Mutating a helical minibinder against a grass cyclin domain

Target, a cyclin N-terminal domain-containing protein from the grass family (Poaceae): MPSDPTPLHRHSPPMTVGAPPSPSLSDLLDVNNELAVVEYTEEIYTFYKIAQHERRPCDYLEDQVEIDANMRAVLVDRILDAHDRFKLTPDTLYLTIYIMDLYISLQPILQWELQLVGVSAMLIVCKYEETWAPEVSELIFISGYPREQILSMEKAILNRLEWNLTVPTVYKFLLRFLKAATLGNKAEKEMENMAFFFAELALLQYDLVTRMPSLVAASAVYAARLTLNKAPLWTETLKHHTGFRESEAELM

Starting minibinder, 65 residues long: MFRFFQRRLPFLKEFVKQNDFSPEAKKFLISVLEPLMEQIKEVGDDEETQKVISLLKEIIDELEK

This is the structural model for those sequences.
């Protein structure tokens, strides 16, 4: 059976065909227009706050017979390692984990298929998010699965998700919240690094799969500020831009 | 297994050694790292997993100083 190449280029640059409002418009316009960035940035994050409620992974381990949270943690670590090794973007990382969790929420997964879902999700996202993904064969090689199985799983994932990969991830919110919390000095760099570390830890935690991405991002920033003794822990600027009170952000 | 964290945790260890933390921050970090260490212990016994567990314990010990 040929694993039909999934045309990830169906609506390649902007994902505006899916519906208004569309985050793909913001990704293209804001890079090159500083005035538009200011005004559209606020509207984009308001849209993300609403859109994140759509298509959420569920508490799927209650219904999955062959996989558990420890198996998921091993898979997530391997995705983190591959992401780091291939120097992929953080958008690729967080979208891969989201797609993986969403698919598992919708399909019973055999134990041997779990790693297949992970590598297939990563390949989909690489084709979608990366300008150049020349090492598809290398990802296939280190996965240990036959190429045909990987391509078949890619198609299964895309069909189940109805070929819609446009979602706000933890990373999108984290960037905004860190900008609100920092002005880019060395101490602020340490806070950024710590917030990303906590967000990566959150990816390992199955208990957080069903949580809103914006809350996970806010909690990571809160944790970083607590670790680095920032005062106040939760500024009015952070409250304004996250939409969460301090009590809500300390969820962890 | 846990190769990403094998590479990441030495940087956290160095950061912990180079900075003074409030007692509240120390408690918080330990409250994050101890459950992570226990989670990793449940996964397996291979050499790479043991290295990560050892690194986590070293970081926790440094924080408790």
């Amino acid at each position: 059976m040929p694993s039909d190449p999934t045309p990830l280029h169906r609506h390649s640059p902007p994902m505006t065909v899916g519906a208004p409002p569309s985050p793909s418009l913001s990704d293209l316009l804001d890079v090159n227009n500083e005035l538009a960035v200011v005004e559209y940035t606020e509207e984009i994050y308001t849209f993300y706050k609403i859109a994140q409620h759509e298509r959420r992974p569920c508490d799927y381990l209650e219904d999955q017979v062959e996989i558990d949270a420890n198996m998921r943690a091993v898979l997530v670590d391997r995705i983190l390692d591959a992401h780091d090794r291939f120097k992929l973007t953080p958008d690729t990382l967080y979208l891969t984990i989201y797609i993986m969790d969403l698919y598992i929420s919708l399909q019973p997964i055999l134990q041997w298929e779990l790693q297949l879902v992970g590598v297939s999700a990563m390949l989909i996202v690489c084709k979608y998010e990366e300008t150049w993904a020349p090492e598809v064969s290398e990802l296939i090689f280190i996965s240990g699965y036959p190429r045909e199985q990987i391509l078949s799983m890619e198609k299964a994932i895309l069909n189940r998700l109805e070929w819609n990969l446009t979602v706000p991830t933890v990373y999108k919110f984290l960037l905004r919240f860190l900008k609100a919390a920092t002005l880019g000095n060395k101490a602020e760099k340490e806070m950024e690094n710590m917030a990303f570390f906590f967000a990566e830890l959150a990816l390992l935690q199955y208990d957080l799969v069903t949580r809103m991405p914006s809350l996970v991002a806010a909690s990571a920033v809160y944790a970083a500020r607590l670790t680095l003794n920032k005062a106040p822990l939760w500024t009015e600027t952070l409250k304004h831009h996250t939409g969460f009170r301090e009590s809500e952000a300390e969820l962890m | 297994m846990f190769r990403f964290f094998q590479r990441r945790l030495p940087f956290l260890k160095e950061f912990v050694k180079q900075n003074d933390f409030s007692p509240e921050a120390k408690k918080f970090l330990i409250s994050v790292l101890e459950p992570l260490m226990e989670q990793i212990k449940e996964v397996g016994d291979d050499e790479e997993t043991q290295k990560v567990i050892s690194l986590l314990k070293e970081i926790i010990d440094e924080l408790e100083k």

The site lay mostly on helices of the target. It combined acidic residues (D77, D81, D84 and E200) with a nonpolar surface running from F197, F198, L201 and L204 to A223 and L226. The binder's first helix faced the acidic residues and F197, while its second covered much of the nonpolar surface. Below, all mutations are in the binder, and residues numbered 70 or higher belong to the target. Structures and binding outcomes alike came from computed models of the complex, with nothing measured.

The first variant combined F2K and V32F, and it underperformed the starting design in silico. In the N-terminal loop, K2 kept a backbone hydrogen bond to D77 but lost the phenylalanine's packing against V74 and D77. In the second helix, F32 reached L201 as well as F198, which valine already touched. Either the lost packing or the added bulk could have been responsible.

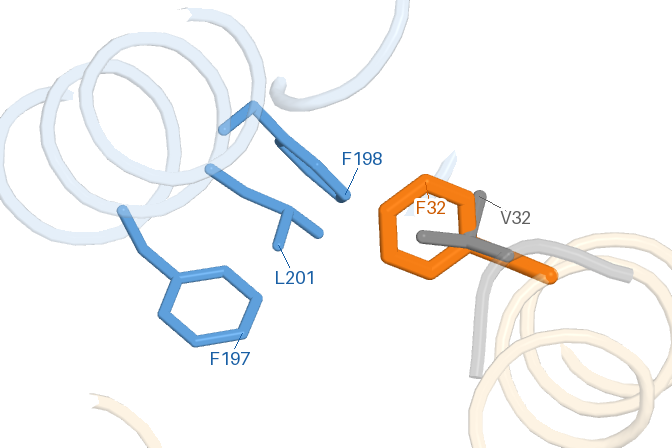
V32F beside target F197, F198 and L201, with the old side chain in gray, the new one in orange and target residues in blue. Each close-up shows one of several predicted models, with close polar atoms joined by dashes; the description keeps to bonds found in a majority of the models.

R8N with A25V fell far below the starting design in silico. In the first helix, R8 had rested against F197 and formed a salt bridge with E200. Asparagine reached both, but offered E200 only an uncharged hydrogen-bonding group. In the second helix, V25 touched T227 as alanine had. The binder also shifted on the target, so the loss could not be assigned to one contact.

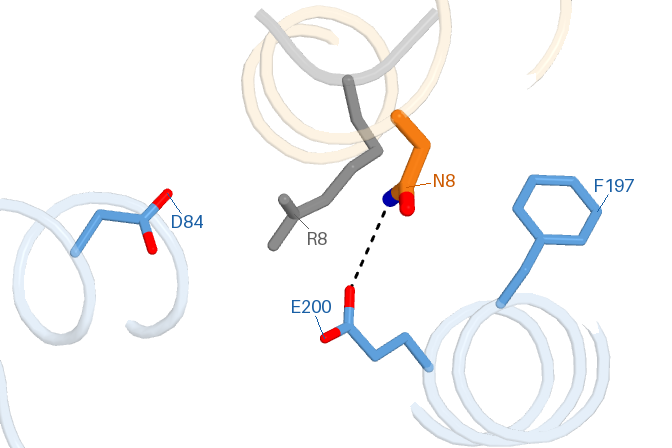
R8N near target D84, F197 and E200.

L29K, made alone, underperformed by a wide margin. L29 had packed from the second helix against F198 and T227, and with lysine there the binder could not be placed reliably on the target. A charged group was probably too costly to bury against this largely nonpolar patch.

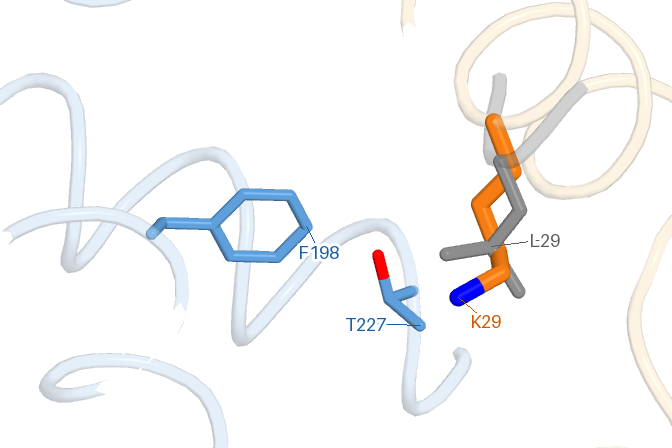
L29K with target F198 and T227.

The pair F5W and P35R outperformed the starting design in silico and became the current lead. F5, in the first helix, had contacted L201 and L204, and the larger tryptophan ring extended this to F197 and E200. In the second helix, P35 had made no lasting contact, whereas arginine grazed Q205 and D207. Broader packing, a charge near D207 and the removal of a proline from a helix were all plausible benefits, but the variant did not separate them.

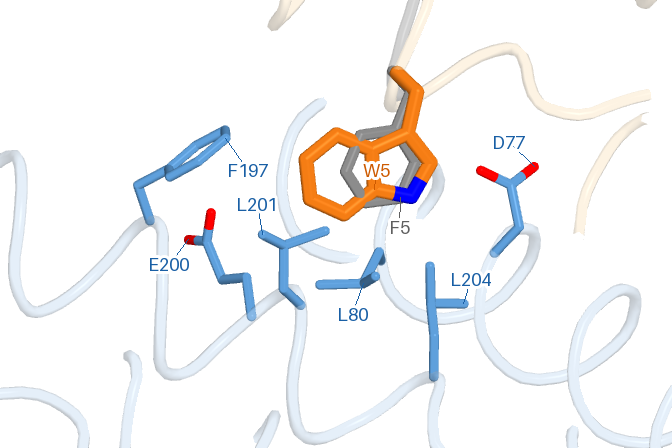
F5W among target D77, L80, F197, E200, L201 and L204.

Next came F28M with R35Y, which underperformed the current lead. In the second helix, methionine retained the contacts of F28 with F198, A223 and L226, while Y35 lay against Q205. Binder S22 lost its hydrogen bond to N229. A flexible methionine may have filled the space less well than a ring, or the positive charge near D207 may have been missed.

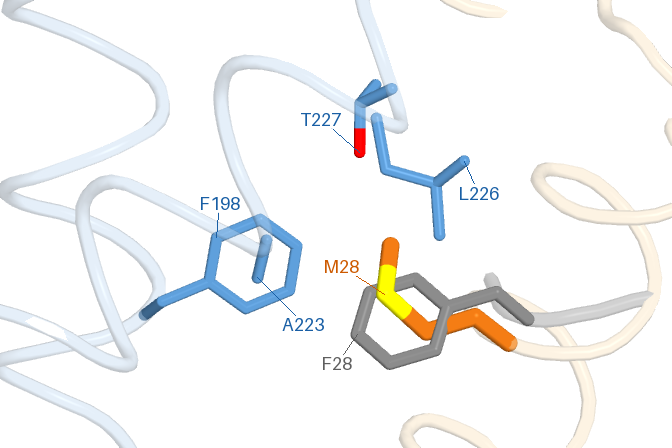
F28M beside target F198, A223, L226 and T227.

A variant carrying R7L and F28Q also underperformed in silico. R7, in the first helix, had formed salt bridges with D81 and D84 despite the nearby positive charge of R85, and leucine found no stable partner. Q28 hydrogen-bonded to T227 and the backbone of A223 but let go of F198. The new polar bonds apparently did not repay the combined loss of charge pairing and aromatic packing.

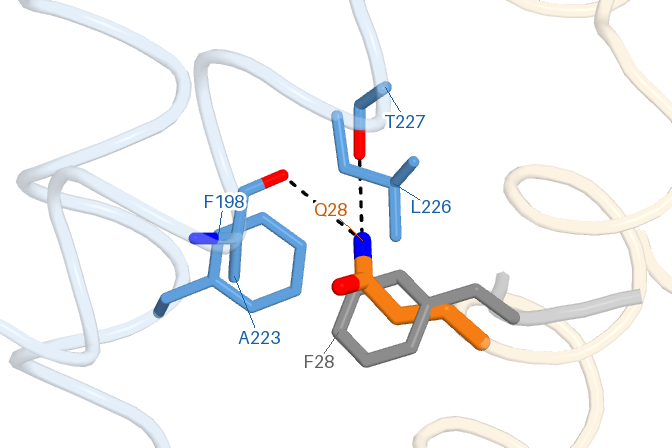
F28Q beside target F198, A223, L226 and T227.

F4Y performed about as well as the current lead and was not adopted. Tyrosine packed from the first helix against L80, D81, D84 and E200, just as phenylalanine had. It gained a hydrogen bond to E200 while its backbone lost one to D77, possibly an even exchange.

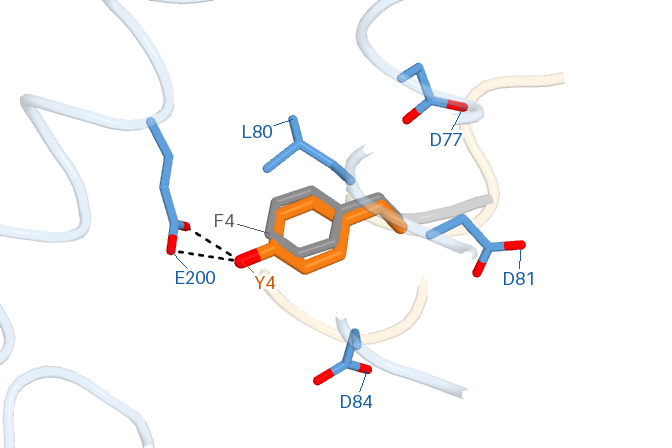
F4Y among target D77, L80, D81, D84 and E200.

Together, R8M and S22A underperformed the current lead. Methionine, long but uncharged, gave up the salt bridge to E200 and made no persistent contact. In the loop between the binder's first two helices, alanine lacked the hydroxyl of S22 and lost the hydrogen bond to N229. Either missing interaction could have mattered.

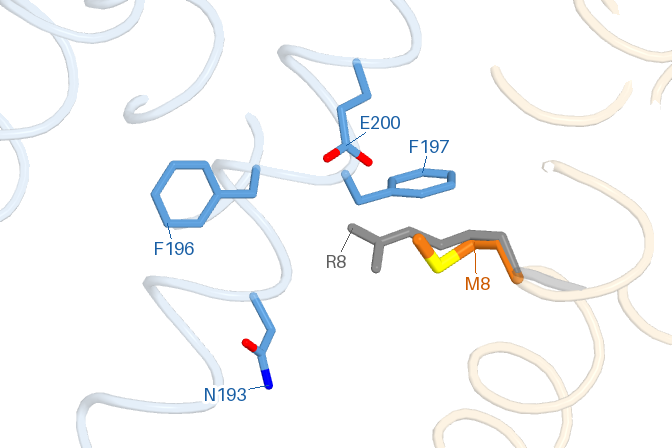
R8M near target N193, F196, F197 and E200.

With E24K and Q39L, both in the second helix, the design outperformed the current lead in silico and replaced it. Q39 had hydrogen-bonded to Q205 and the backbone of L204, whereas leucine packed against the nonpolar A73 and L204. K24 touched L226 as glutamate had, and its reversed charge may have suited nearby E250, with which it paired in a later model. The gain belonged to the two mutations jointly, and came although binder R3 and F4 lost backbone hydrogen bonds to D77.

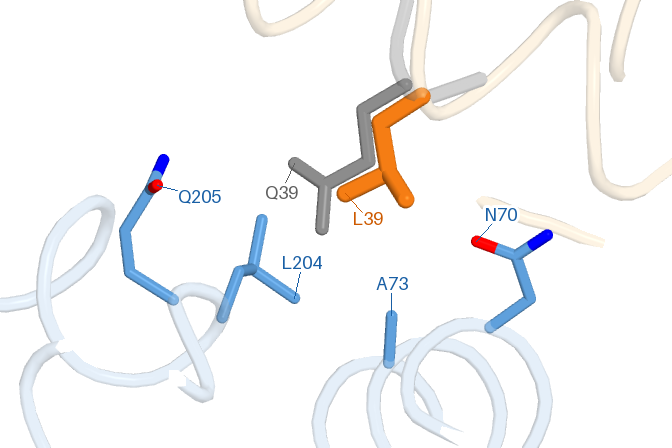
Q39L beside target N70, A73, L204 and Q205.

F4Y was then made in this new lead, and it underperformed severely. Tyrosine again preserved the packing of F4 and added a hydrogen bond to E200, so the contacts did not explain the drop. A mutation that was neutral in one background had become costly in a closely related one.

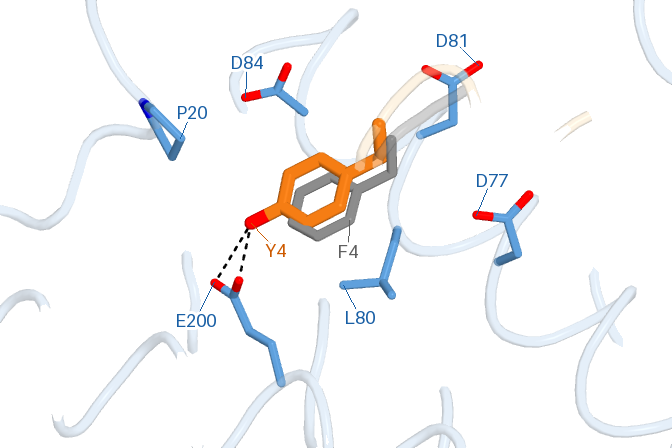
F4Y with target residues including D77, L80, D81, D84 and E200.

Combining F4Y with L36S likewise left the design far behind the current lead in silico. Y4 made the same contacts as before. L36, in the second helix, had packed against L201, which the small, polar serine scarcely reached. That lost packing may have hurt, but F4Y alone had already caused a large drop in this background.

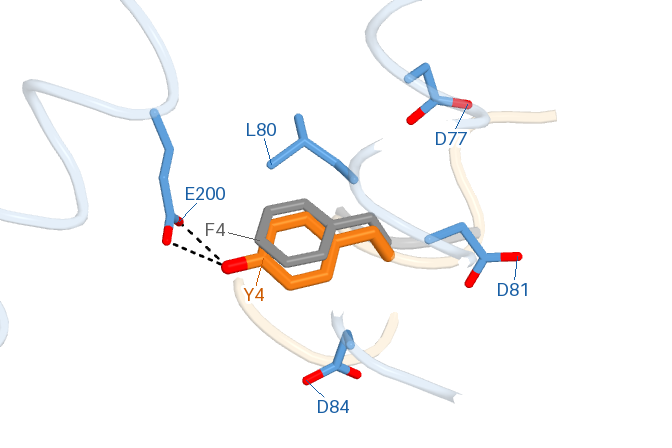
F4Y, in the variant with L36S, among target D77, L80, D81, D84 and E200.

R8A with F28L underperformed heavily. Alanine lost both the E200 salt bridge and the contact with F197. L28 still touched A223 and L226, but no longer reached F198 or M252 as the phenylalanine did in this lead. Smaller side chains thus removed contacts from both helices, and the share of each remained unknown.

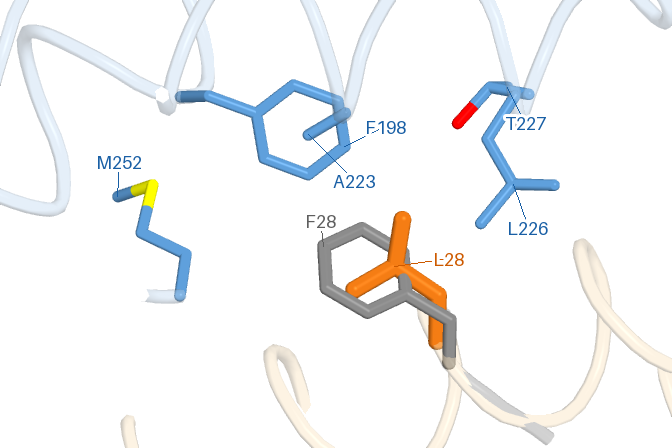
F28L beside target F198, A223, L226, T227 and M252.

The single mutation V32Q outperformed the current lead in silico and was carried forward. Valine had packed against F198, while glutamine only brushed F198, L201, Q205 and M252. The clearer gains lay elsewhere: binder W5 added a hydrogen bond to D77 and packing against L80, and binder R8 bonded to the backbone of N193. Glutamine may therefore have helped indirectly, by letting the first helix settle more favorably.

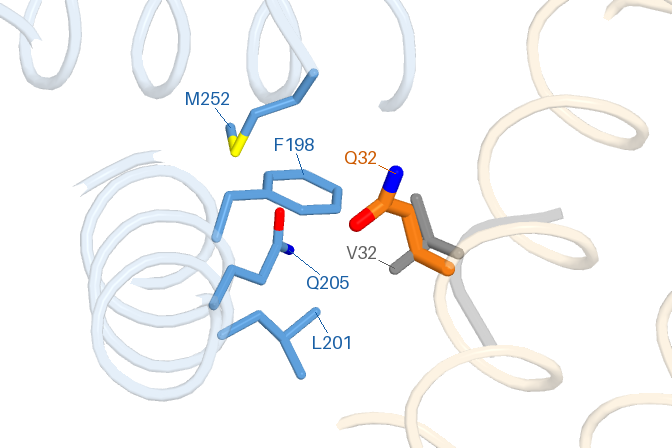
V32Q near target F198, L201, Q205 and M252.

R3A and L36Y together greatly underperformed the new lead. In the first helix, alanine removed a positive charge close to R85 and made a backbone hydrogen bond to D77, both seemingly harmless changes. Tyrosine at position 36 lay against L204 instead of L201, and binder W5 lost its contacts with D77, L80 and E200. The bulky ring may have displaced the tryptophan, although a cost from R3A could not be excluded.

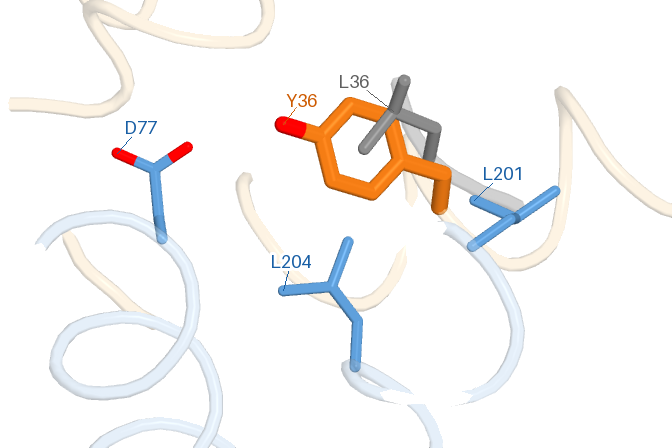
L36Y with target D77, L201 and L204.

R8K roughly matched the current lead in silico, and arginine was retained. Lysine preserved the packing against F197 and the salt bridge with E200, but not the hydrogen bond to the N193 backbone. Alongside the asparagine, methionine and alanine variants, this suggested that a long, positive side chain mattered more here than that extra bond.

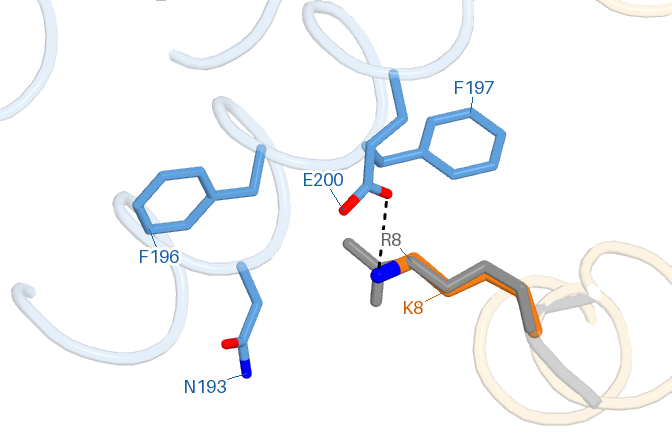
R8K near target N193, F196, F197 and E200.

F2W with F4I made little difference in silico and was not kept. W2 reproduced the packing and backbone hydrogen bond of F2 at D77. I4 held on to D84 but lost L80, D81 and E200. The ring at position 4 thus seemed less essential than its contacts implied, unless W2 compensated for its absence.

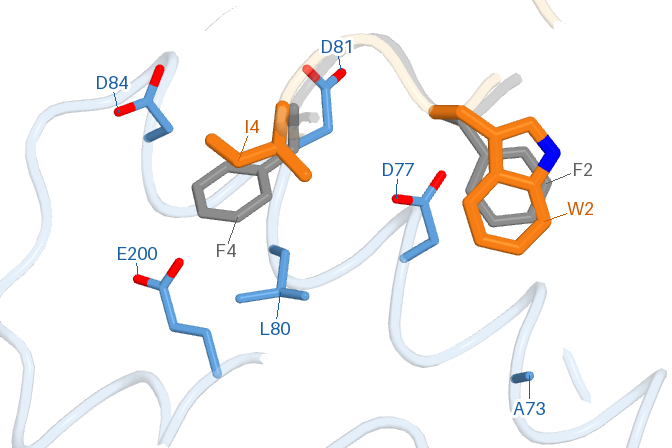
F4I and F2W among target A73, D77, L80, D81, D84 and E200.

F21H performed on a par with the current lead, which stayed in place. F21 had leaned on T227 from the loop between the helices, whereas histidine only skimmed T227 and N229, and binder L39 lost touch with L204. The loop's packing probably contributed little to predicted binding.

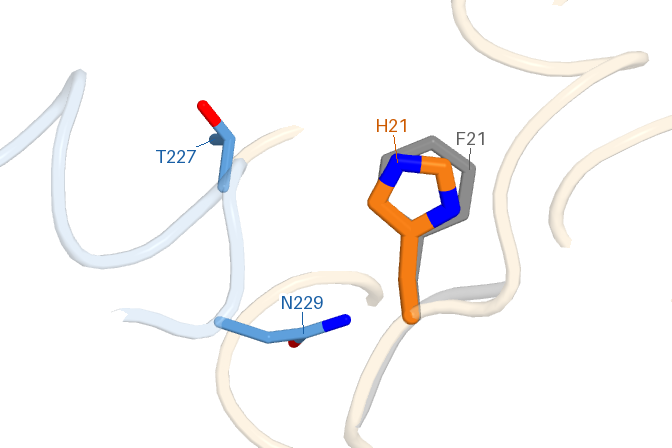
F21H beside target T227 and N229.

The best design overall carried F5W, E24K, V32Q, P35R and Q39L. It far outperformed the starting design in silico, and its interface was predicted with confidence.

Final sequence: MFRFWQRRLPFLKEFVKQNDFSPKAKKFLISQLERLMELIKEVGDDEETQKVISLLKEIIDELEK

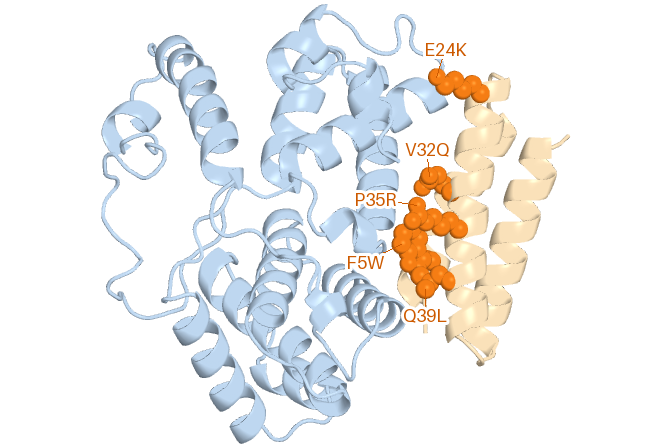
The final complex, with the target in pale blue, the binder in pale orange and the side chains that differ from the start as orange spheres.

Against this target, the predictions favored a nonpolar binder face bordered by positive charges. On the first helix, that meant tryptophan at position 5 spanning L80, F197, L201 and L204, arginine at 7 facing D81 and D84, and arginine or lysine at 8 facing E200. On the second, it meant phenylalanine at 28 and leucine at 29 against F198, leucine at 36 against L201, and leucine at 39 against A73 and L204. At the edges of the final model, binder K24 paired with E250 and binder R35 with D207. Many of these preferences rested on paired mutations, whereas the advantage of glutamine over valine at 32 was seen in isolation.

Binder positions 2 and 21 appeared to accept other aromatic rings. The predictions argued most directly against lysine at 29 and, once K24 and L39 were present, tyrosine at 4. Less directly, they argued against removing the charge at 7 or 8, giving up the ring at 28, or replacing the leucine at 36 with a much smaller or bulkier side chain.